# Minibinder design against an HNH endonuclease

The target is an HNH endonuclease, or possibly one domain of it, and the binder is an 81-residue minibinder.

Target sequence: MKHKRIMSKKTINEIRSTRCEICGQRTNIEPHHINTRGSGGGDIRENLIQLCTQCHINTHSGQYPTKDDCLNKVAEREGITYDEVYAINRRAMGYEV

Starting binder: SEEEEERKEFIKEMKKLKKKLKKLGLDGDLYKDLENMIKKGKMDSDFAISLIDQGRAEPLFSYFGPEKAKKYKKKYEKLKQ

Modelled complex:
């Protein structure tokens, strides 16, 4: 059996913000899964960042914010290190860390 | 099962995406291209749907090379009018 990704509508709703966590813009803020659901990314605080449309477009095109920029921002938000955020996400996706 | 629920959620989201693309005349090849990206974990369907809802579908066209981008943009501009 494949490892099942963590699903939690509660967590997605709790983490919602009125501001983009990267640029502070208040328009069209949507949750972004840093590790996508299709790649096994979970609905956990350490994998969710609120982005405006432009930051969403930029990250998908390899521009700022990169995946690493998003993980660093999440680490700051959660009060833990980048390495901790990375490891938590890897475990949530079923990888050994 | 959680696996069945995840499959149902995926099917539901892909139907929603296809329906929105159909209104733009893009429910053929672009839909299939986007479906493949989403399955591979290179994009979430929520992002694609949000762009379409905002009338900003053009960023989606560039992922698949300049020839497809021209084709999709041409269809998009025709129906947007």
């Amino acid at each position: 059996m494949k490892h099942k990704r963590i699903m939690s509508k509660k967590t997605i709703n709790e983490i919602r913000s009125t501001r983009c966590e990267i640029c502070g813009q208040r328009t069209n803020i949507e949750p972004h899964h840093i590790n996508t659901r299709g790649s096994g990314g979970g609905d956990i605080r350490e994998n969710l960042i609120q982005l405006c449309t432009q930051c969403h477009i930029n990250t998908h095109s390899g521009q700022y914010p990169t995946k690493d920029d998003c993980l660093n921002k999440v680490a700051e938000r959660e009060g833990i290190t980048y390495d901790e955020v990375y490891a938590i996400n890897r475990r949530a996706m079923g990888y050994e860390v | 099962s959680e696996e069945e629920e995840e499959r149902k959620e995926f099917i539901k989201e892909m139907k929603k995406l296809k329906k929105k693309l159909k209104k733009l005349g893009l429910d053929g090849d672009l839909y299939k291209d986007l479906e493949n990206m989403i399955k591979k974990g290179k994009m979430d369907s929520d992002f694609a749907i949000s762009l379409i809802d905002q009338g900003r579908a053009e960023p989606l066209f560039s992922y698949f090379g300049p020839e497809k981008a021209k084709k999709y943009k041409k269809k998009y501009e025709k129906l947007k009018q």

The target site spans helical residues (Arg37 to Ser39, Thr53, His56, Ile57, His60, Ser61), strand residues (Glu30, His33) and loops (Lys4 to Met7, Asn28, Thr36, Asp43).

Every structure and binding outcome here is computed rather than measured. Each candidate carries substitutions in the incumbent, the best binder so far, and is compared with it.

## p.Arg56Met

Binder Arg56 sits in a loop, with no assignable contacts because the starting design has no reliable placement on the target. Here's what p.Arg56Met does to this binder: it greatly raises predicted affinity.

The complex now has a defined pose, with Met56 against target Thr53. A flexible, uncharged chain probably suits threonine's methyl group better than a charge that is costly to bury. This candidate becomes the incumbent.

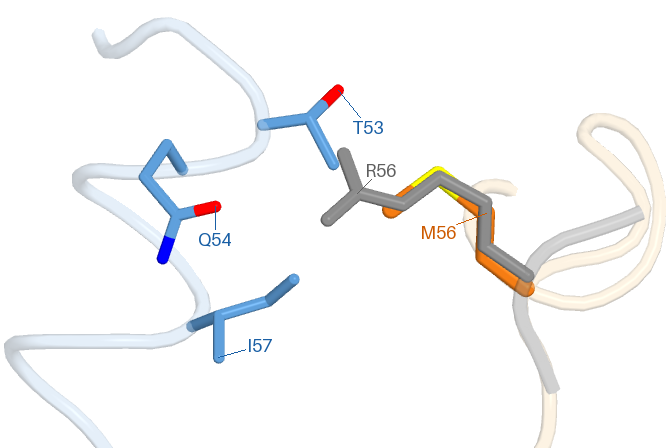
p.Arg56Met near target Thr53, Gln54 and Ile57, with the old side chain gray, the new one orange and target residues blue. These views use one predicted model apiece and draw its polar contacts as dashes; a bond that most other predictions lack is treated as absent in the text.

## p.Met43Glu, p.Leu51Phe and p.Gln54Glu

Binder loop residue Met43 grazes target Thr36 and His60. In helix 3, Leu51 rests on target Ile57, while Gln54 hydrogen-bonds to and lies against target Asn28 and Thr53. The model says these substitutions severely weaken the interface.

No dependable pose remains, and the incumbent stays. Added charge or bulk could be responsible, but the effects cannot be separated.

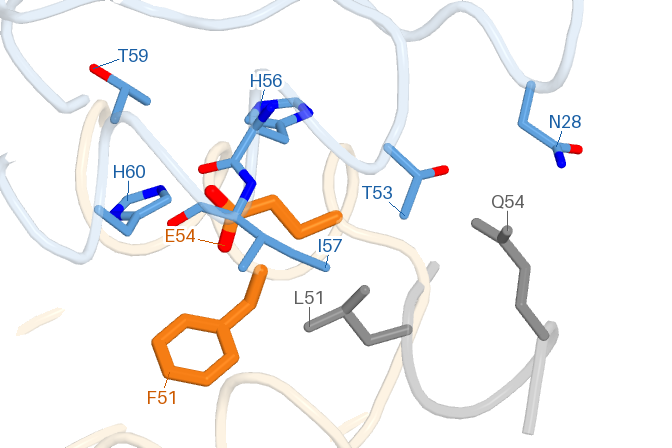
p.Gln54Glu and p.Leu51Phe overlaid on the earlier pose, near target Asn28, Thr53 and Ile57.

## p.Phe47Leu

Binder Phe47, in helix 3, lies across target His56, Ile57 and His60. The predicted interaction with the p.Phe47Leu variant suffers badly.

The model cannot place this candidate reliably, and it is dropped. Leucine is hydrophobic too, but probably lacks the broad, flat face needed to span this patch.

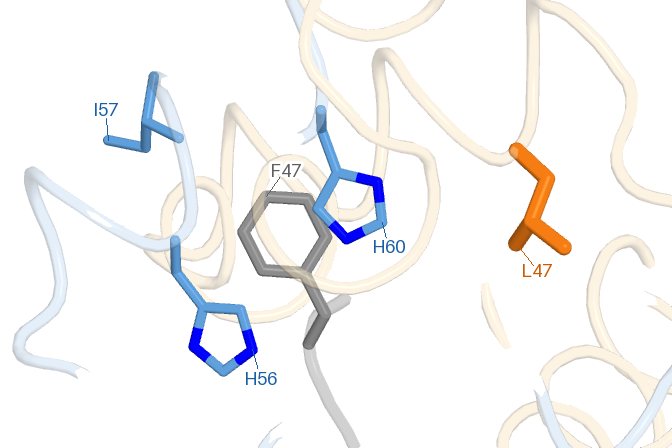
p.Phe47Leu overlaid on the earlier pose, with target His56, Ile57 and His60.

## p.Glu3Gln

Binder Glu3, in helix 1, leans on target Lys4. In the p.Glu3Gln variant, modelled binding is about as strong as in the incumbent.

Gln3 only brushes target Lys2. A hydrogen bond to target His60 appears from the binder's Lys42 backbone, while that from Tyr63 disappears. The charge at position 3 seems dispensable, and the incumbent is kept.

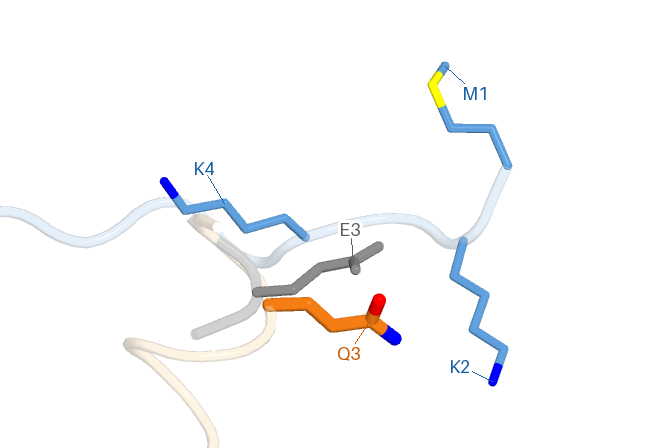
p.Glu3Gln beside target Met1, Lys2 and Lys4.

## p.Glu13Arg, p.Ser50Tyr and p.Tyr63Gln

Binder Glu13 (helix 1) forms a salt bridge with target Arg37, and Ser50 (helix 3) skims target Glu30. Tyr63 (helix 4) stacks against target His60 and hydrogen-bonds to it. Together, these substitutions sharply lower predicted affinity.

The pose becomes uncertain, and the candidate is dropped. Arg13 could repel target Arg37, though either other change may contribute.

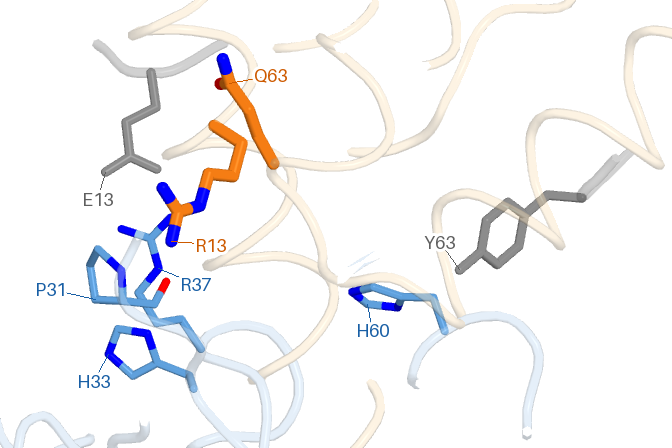
p.Tyr63Gln and p.Glu13Arg overlaid on the earlier pose, near target His33, Arg37 and His60.

## p.Glu13Asn, p.Met43Ile and p.Ser50Asp

Binder Glu13 pairs with target Arg37, Met43 lightly touches target Thr36 and His60, and Ser50 just reaches target Glu30. The model says this combination greatly weakens the interface.

No reliable pose emerges, so the incumbent stands. Asn13 cannot form the salt bridge and Asp50 may repel target Glu30, but no substitution is tested alone.

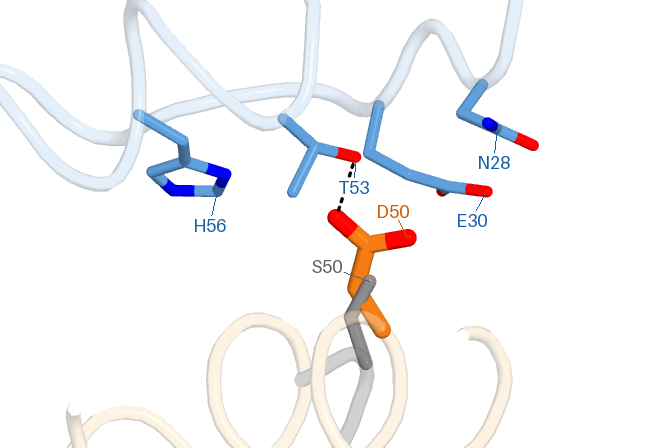
p.Ser50Asp with target Asn28, Glu30, Thr53 and His56.

## p.Phe64Leu

Binder Phe64, in a loop, has no consistent target contact. The predicted interaction with the p.Phe64Leu variant benefits.

Leu64 has no steady contact either. Binder Tyr63 moves its hydrogen bond from target His60 to the backbone of target Ile57, and binder Ser45 loses one to target Arg37. The gain is probably indirect, perhaps through the binder's own packing. This candidate becomes the incumbent.

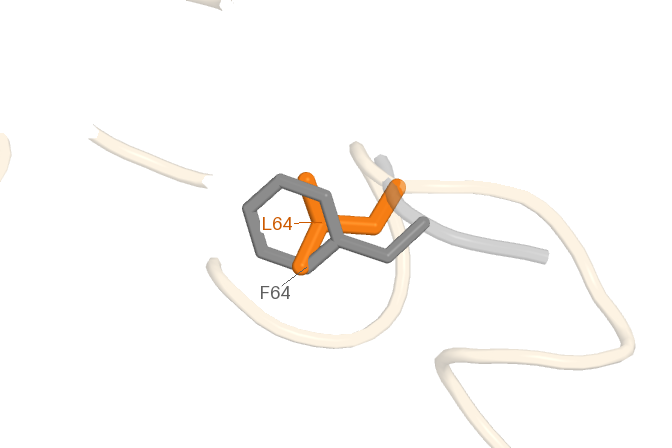
p.Phe64Leu, with no target residue close enough to draw.

## p.Phe47Tyr

Binder Phe47 covers target His56, Ile57 and His60. In the p.Phe47Tyr variant, predicted binding is far weaker than in the incumbent.

Tyr47 touches the same residues, so the contacts do not explain the loss. Its hydroxyl may be awkward to accommodate in a snug patch. Phenylalanine stays.

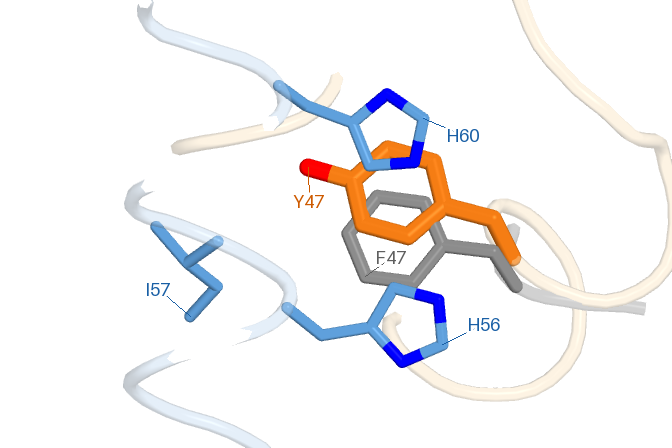
p.Phe47Tyr against target His56, Ile57 and His60.

## p.Met43Phe

Binder Met43 makes only glancing contact with target Thr36 and His60. Here's what p.Met43Phe does: it steeply lowers predicted affinity.

The candidate has no trustworthy pose and is dropped. This loop may need a slender, flexible side chain, which would also fit the losses in the combinations containing Glu43 or Ile43.

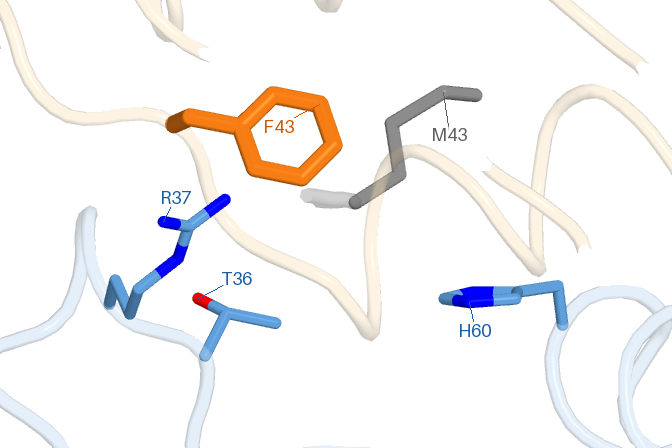
p.Met43Phe overlaid on the earlier pose, near target Thr36, Arg37 and His60.

## p.Ser1Gly

Ser1, at the binder's N-terminus, makes no lasting target contact. The model says p.Ser1Gly strengthens the interface.

Gly1 has no steady contact either, leaving the gain unexplained, although glycine does give a backbone more freedom. This candidate becomes the incumbent.

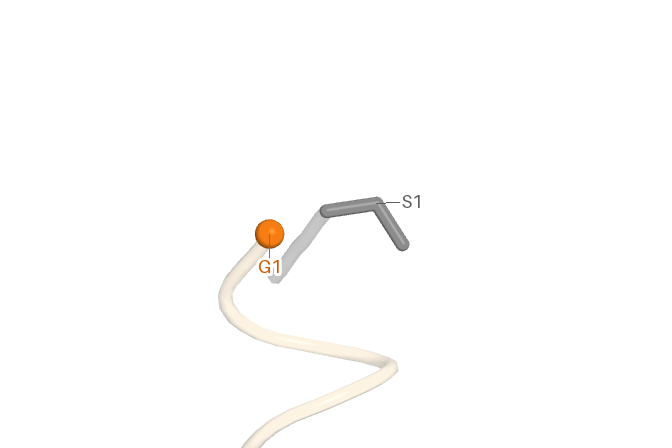
p.Ser1Gly, with no target residue within drawing range.

## p.Glu6Tyr

Binder Glu6, in helix 1, lies against target Arg5. The predicted interaction with the p.Glu6Tyr variant suffers.

Tyr6 keeps that contact and adds a hydrogen bond to the backbone of target Arg37. Losing a negative charge beside this basic stretch may cost more than the new bond returns. Glutamate stays.

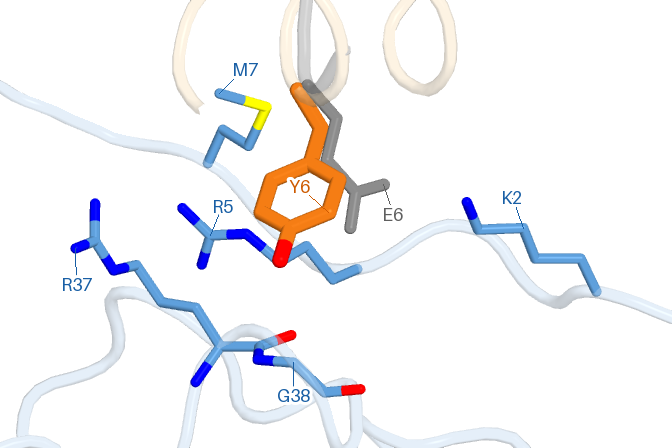
p.Glu6Tyr near target Arg5, Met7 and Arg37.

## p.Gln54Met

Binder Gln54 nestles against target Asn28 and Thr53, hydrogen-bonding to both. In the p.Gln54Met variant, binding is predicted to be much weaker than in the incumbent.

The pose is no longer dependable, and the candidate is dropped. Methionine has similar reach but no amide, suggesting that the hydrogen bonds matter.

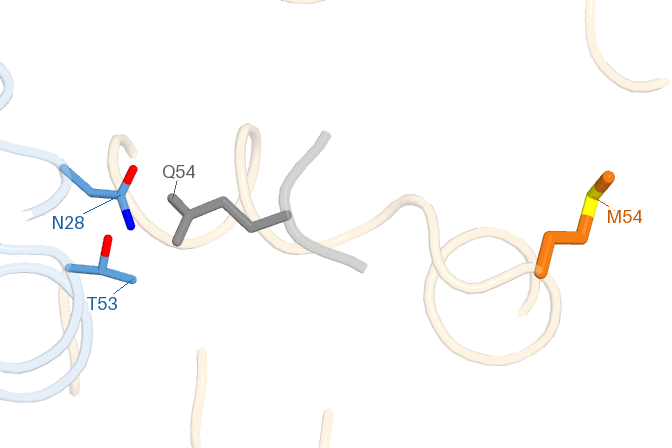
p.Gln54Met overlaid on the earlier pose, with target Asn28 and Thr53.

## p.Gly65Ser

Binder Gly65 sits in a loop without steady target contact. Here's what p.Gly65Ser does: it lowers predicted affinity.

Ser65 makes no steady contact either. Binder Ser45 regains its hydrogen bond to target Arg37, while Tyr63 loses its bond to the target's Ile57 backbone. A small shift in the loop may be responsible. The incumbent stays.

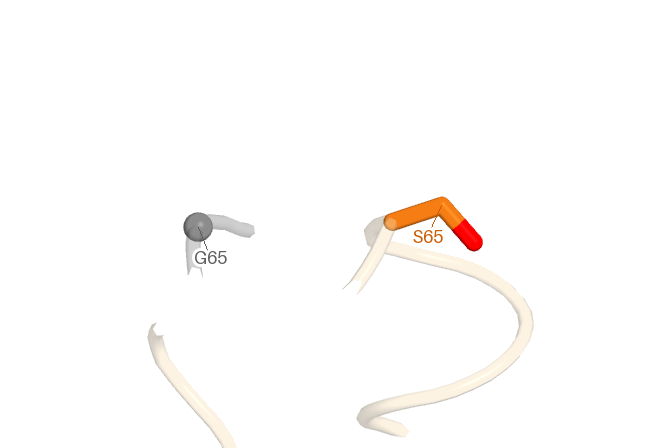
p.Gly65Ser, with the old binder overlaid on the new pose and no target residue near enough to draw.

## p.Pro59Asn

Binder Pro59, in helix 4, presses on target Ile57. The model says p.Pro59Asn drastically weakens the interface.

This candidate has no reliable placement and is dropped. Proline probably supplies both a nonpolar surface and a constrained backbone, neither of which asparagine replaces.

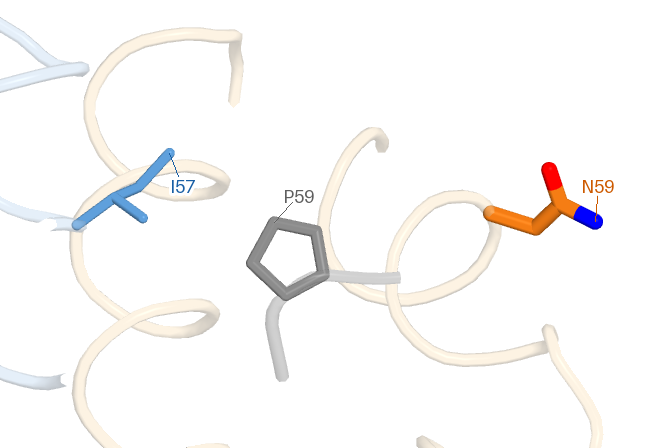
p.Pro59Asn overlaid on the earlier pose, beside target Ile57.

## p.Glu2Thr, p.Tyr63Leu and p.Gly65Ser

Binder Glu2, in the N-terminal loop, grazes target Lys4. Tyr63 rests on target His60 and hydrogen-bonds to the target's Ile57 backbone, while Gly65 has no steady contact. The predicted interaction with this variant benefits.

Thr2 still grazes Lys4, Leu63 keeps the His60 packing without the hydrogen bond, and Ser65 has no steady partner. Binder Gly1 and Glu6 gain hydrogen bonds to the backbone of target Arg5, and Glu6 now touches target Lys4.

A better-seated N-terminus may explain the gain, but no single substitution can be credited. Ser65 is unfavorable alone, so its effect is either outweighed or dependent on context. All three carry forward into the new incumbent.

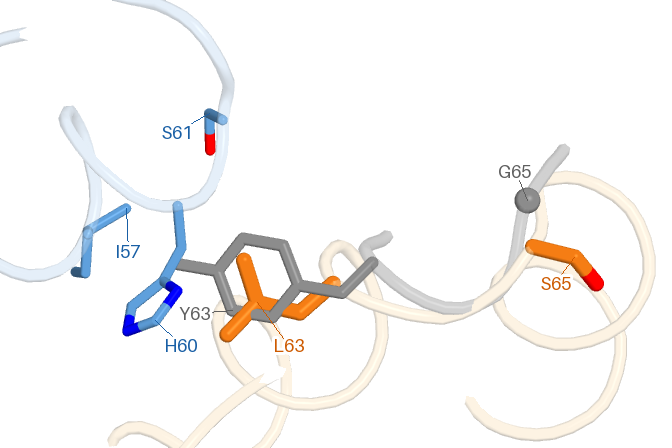
p.Tyr63Leu and p.Gly65Ser, with target Ile57, His60 and Ser61.

## p.Glu9Asp, p.Phe47Ile and p.Gln54Asn

Binder Glu9, in helix 1, forms salt bridges with target Arg5 and Arg37, touches target Met7 and lies near the like-charged target Asp43. Phe47 covers target His56, Ile57 and His60, and Gln54 bonds to target Asn28 and Thr53. In this variant, predicted binding is far weaker than in the incumbent.

Asp9 keeps only Met7, Ile47 loses His60, and Asn54 retains just a hydrogen bond to Asn28. Binder Gly41 and Met43 gain contacts with target Ser39 and His60 respectively, while Gly1, Glu6 and Met56 lose contacts. The shorter side chains probably fall short of their partners, though their shares of the loss are unknown. The incumbent stays.

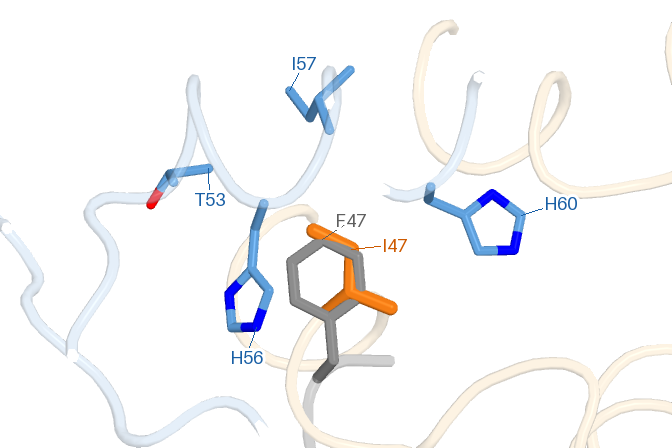
p.Phe47Ile with target Thr53, His56, Ile57 and His60.

## p.Leu51Glu

Binder Leu51 sits against target Ile57. Here's what p.Leu51Glu does: it greatly lowers predicted affinity.

No reliable pose survives, and the candidate is dropped. A carboxylate is probably a poor partner for isoleucine's nonpolar surface.

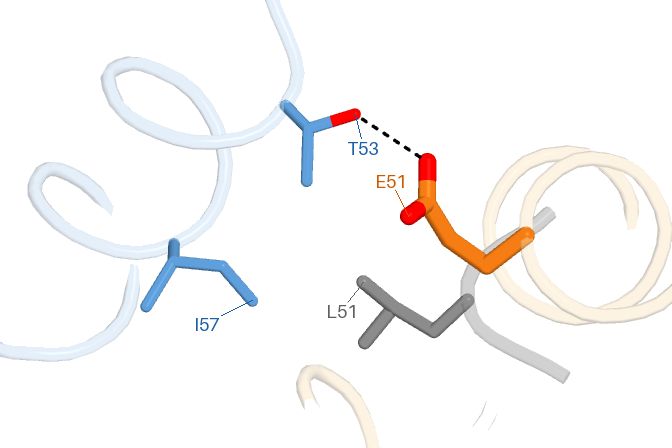
p.Leu51Glu near target Thr53 and Ile57.

## The best design

The best design carries p.Ser1Gly, p.Glu2Thr, p.Arg56Met, p.Tyr63Leu, p.Phe64Leu and p.Gly65Ser. Its interface is confidently modelled, and it is predicted to bind far better than the start.

Final binder: GTEEEERKEFIKEMKKLKKKLKKLGLDGDLYKDLENMIKKGKMDSDFAISLIDQGMAEPLFSLLSPEKAKKYKKKYEKLKQ

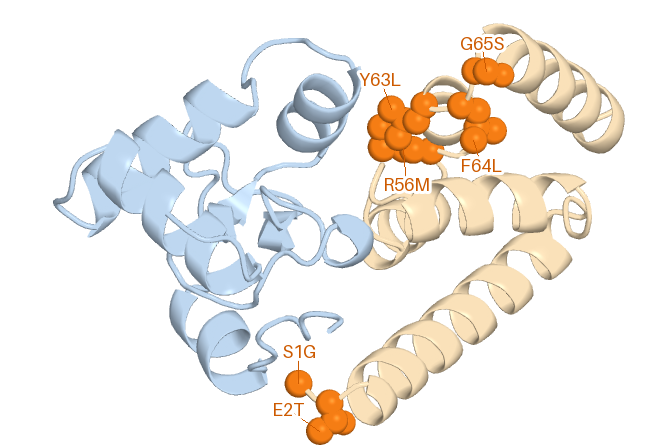
The final complex, with the target pale blue, the binder pale orange and side chains that differ from the start as orange spheres.

## What this target wants

The predictions favor nonpolar binder side chains along the target helix bearing Thr53, His56, Ile57 and His60: Phe47, Leu51, Met56 and Pro59, with leucine accepted at 63. Position 47 is exacting, as both leucine and tyrosine fare far worse. Beside this patch, the full-length amide of binder Gln54 suits target Asn28 and Thr53.

They also favor acidic side chains facing the target's basic residues. Binder Glu9, Glu13, Asp44 and Asp46 pair with target Arg37, while Glu6 and Glu9 engage target Arg5. Support for Glu9 and Glu13 comes from contacts and combined substitutions, and Asp44 and Asp46 are untested.

The predictions argue against charge at binder positions 51 and 56, a ring at 6 or 43, asparagine at 59 and loss of the amide at 54. Positions without steady contacts also count: glycine at 1 and leucine at 64 each improve predicted binding.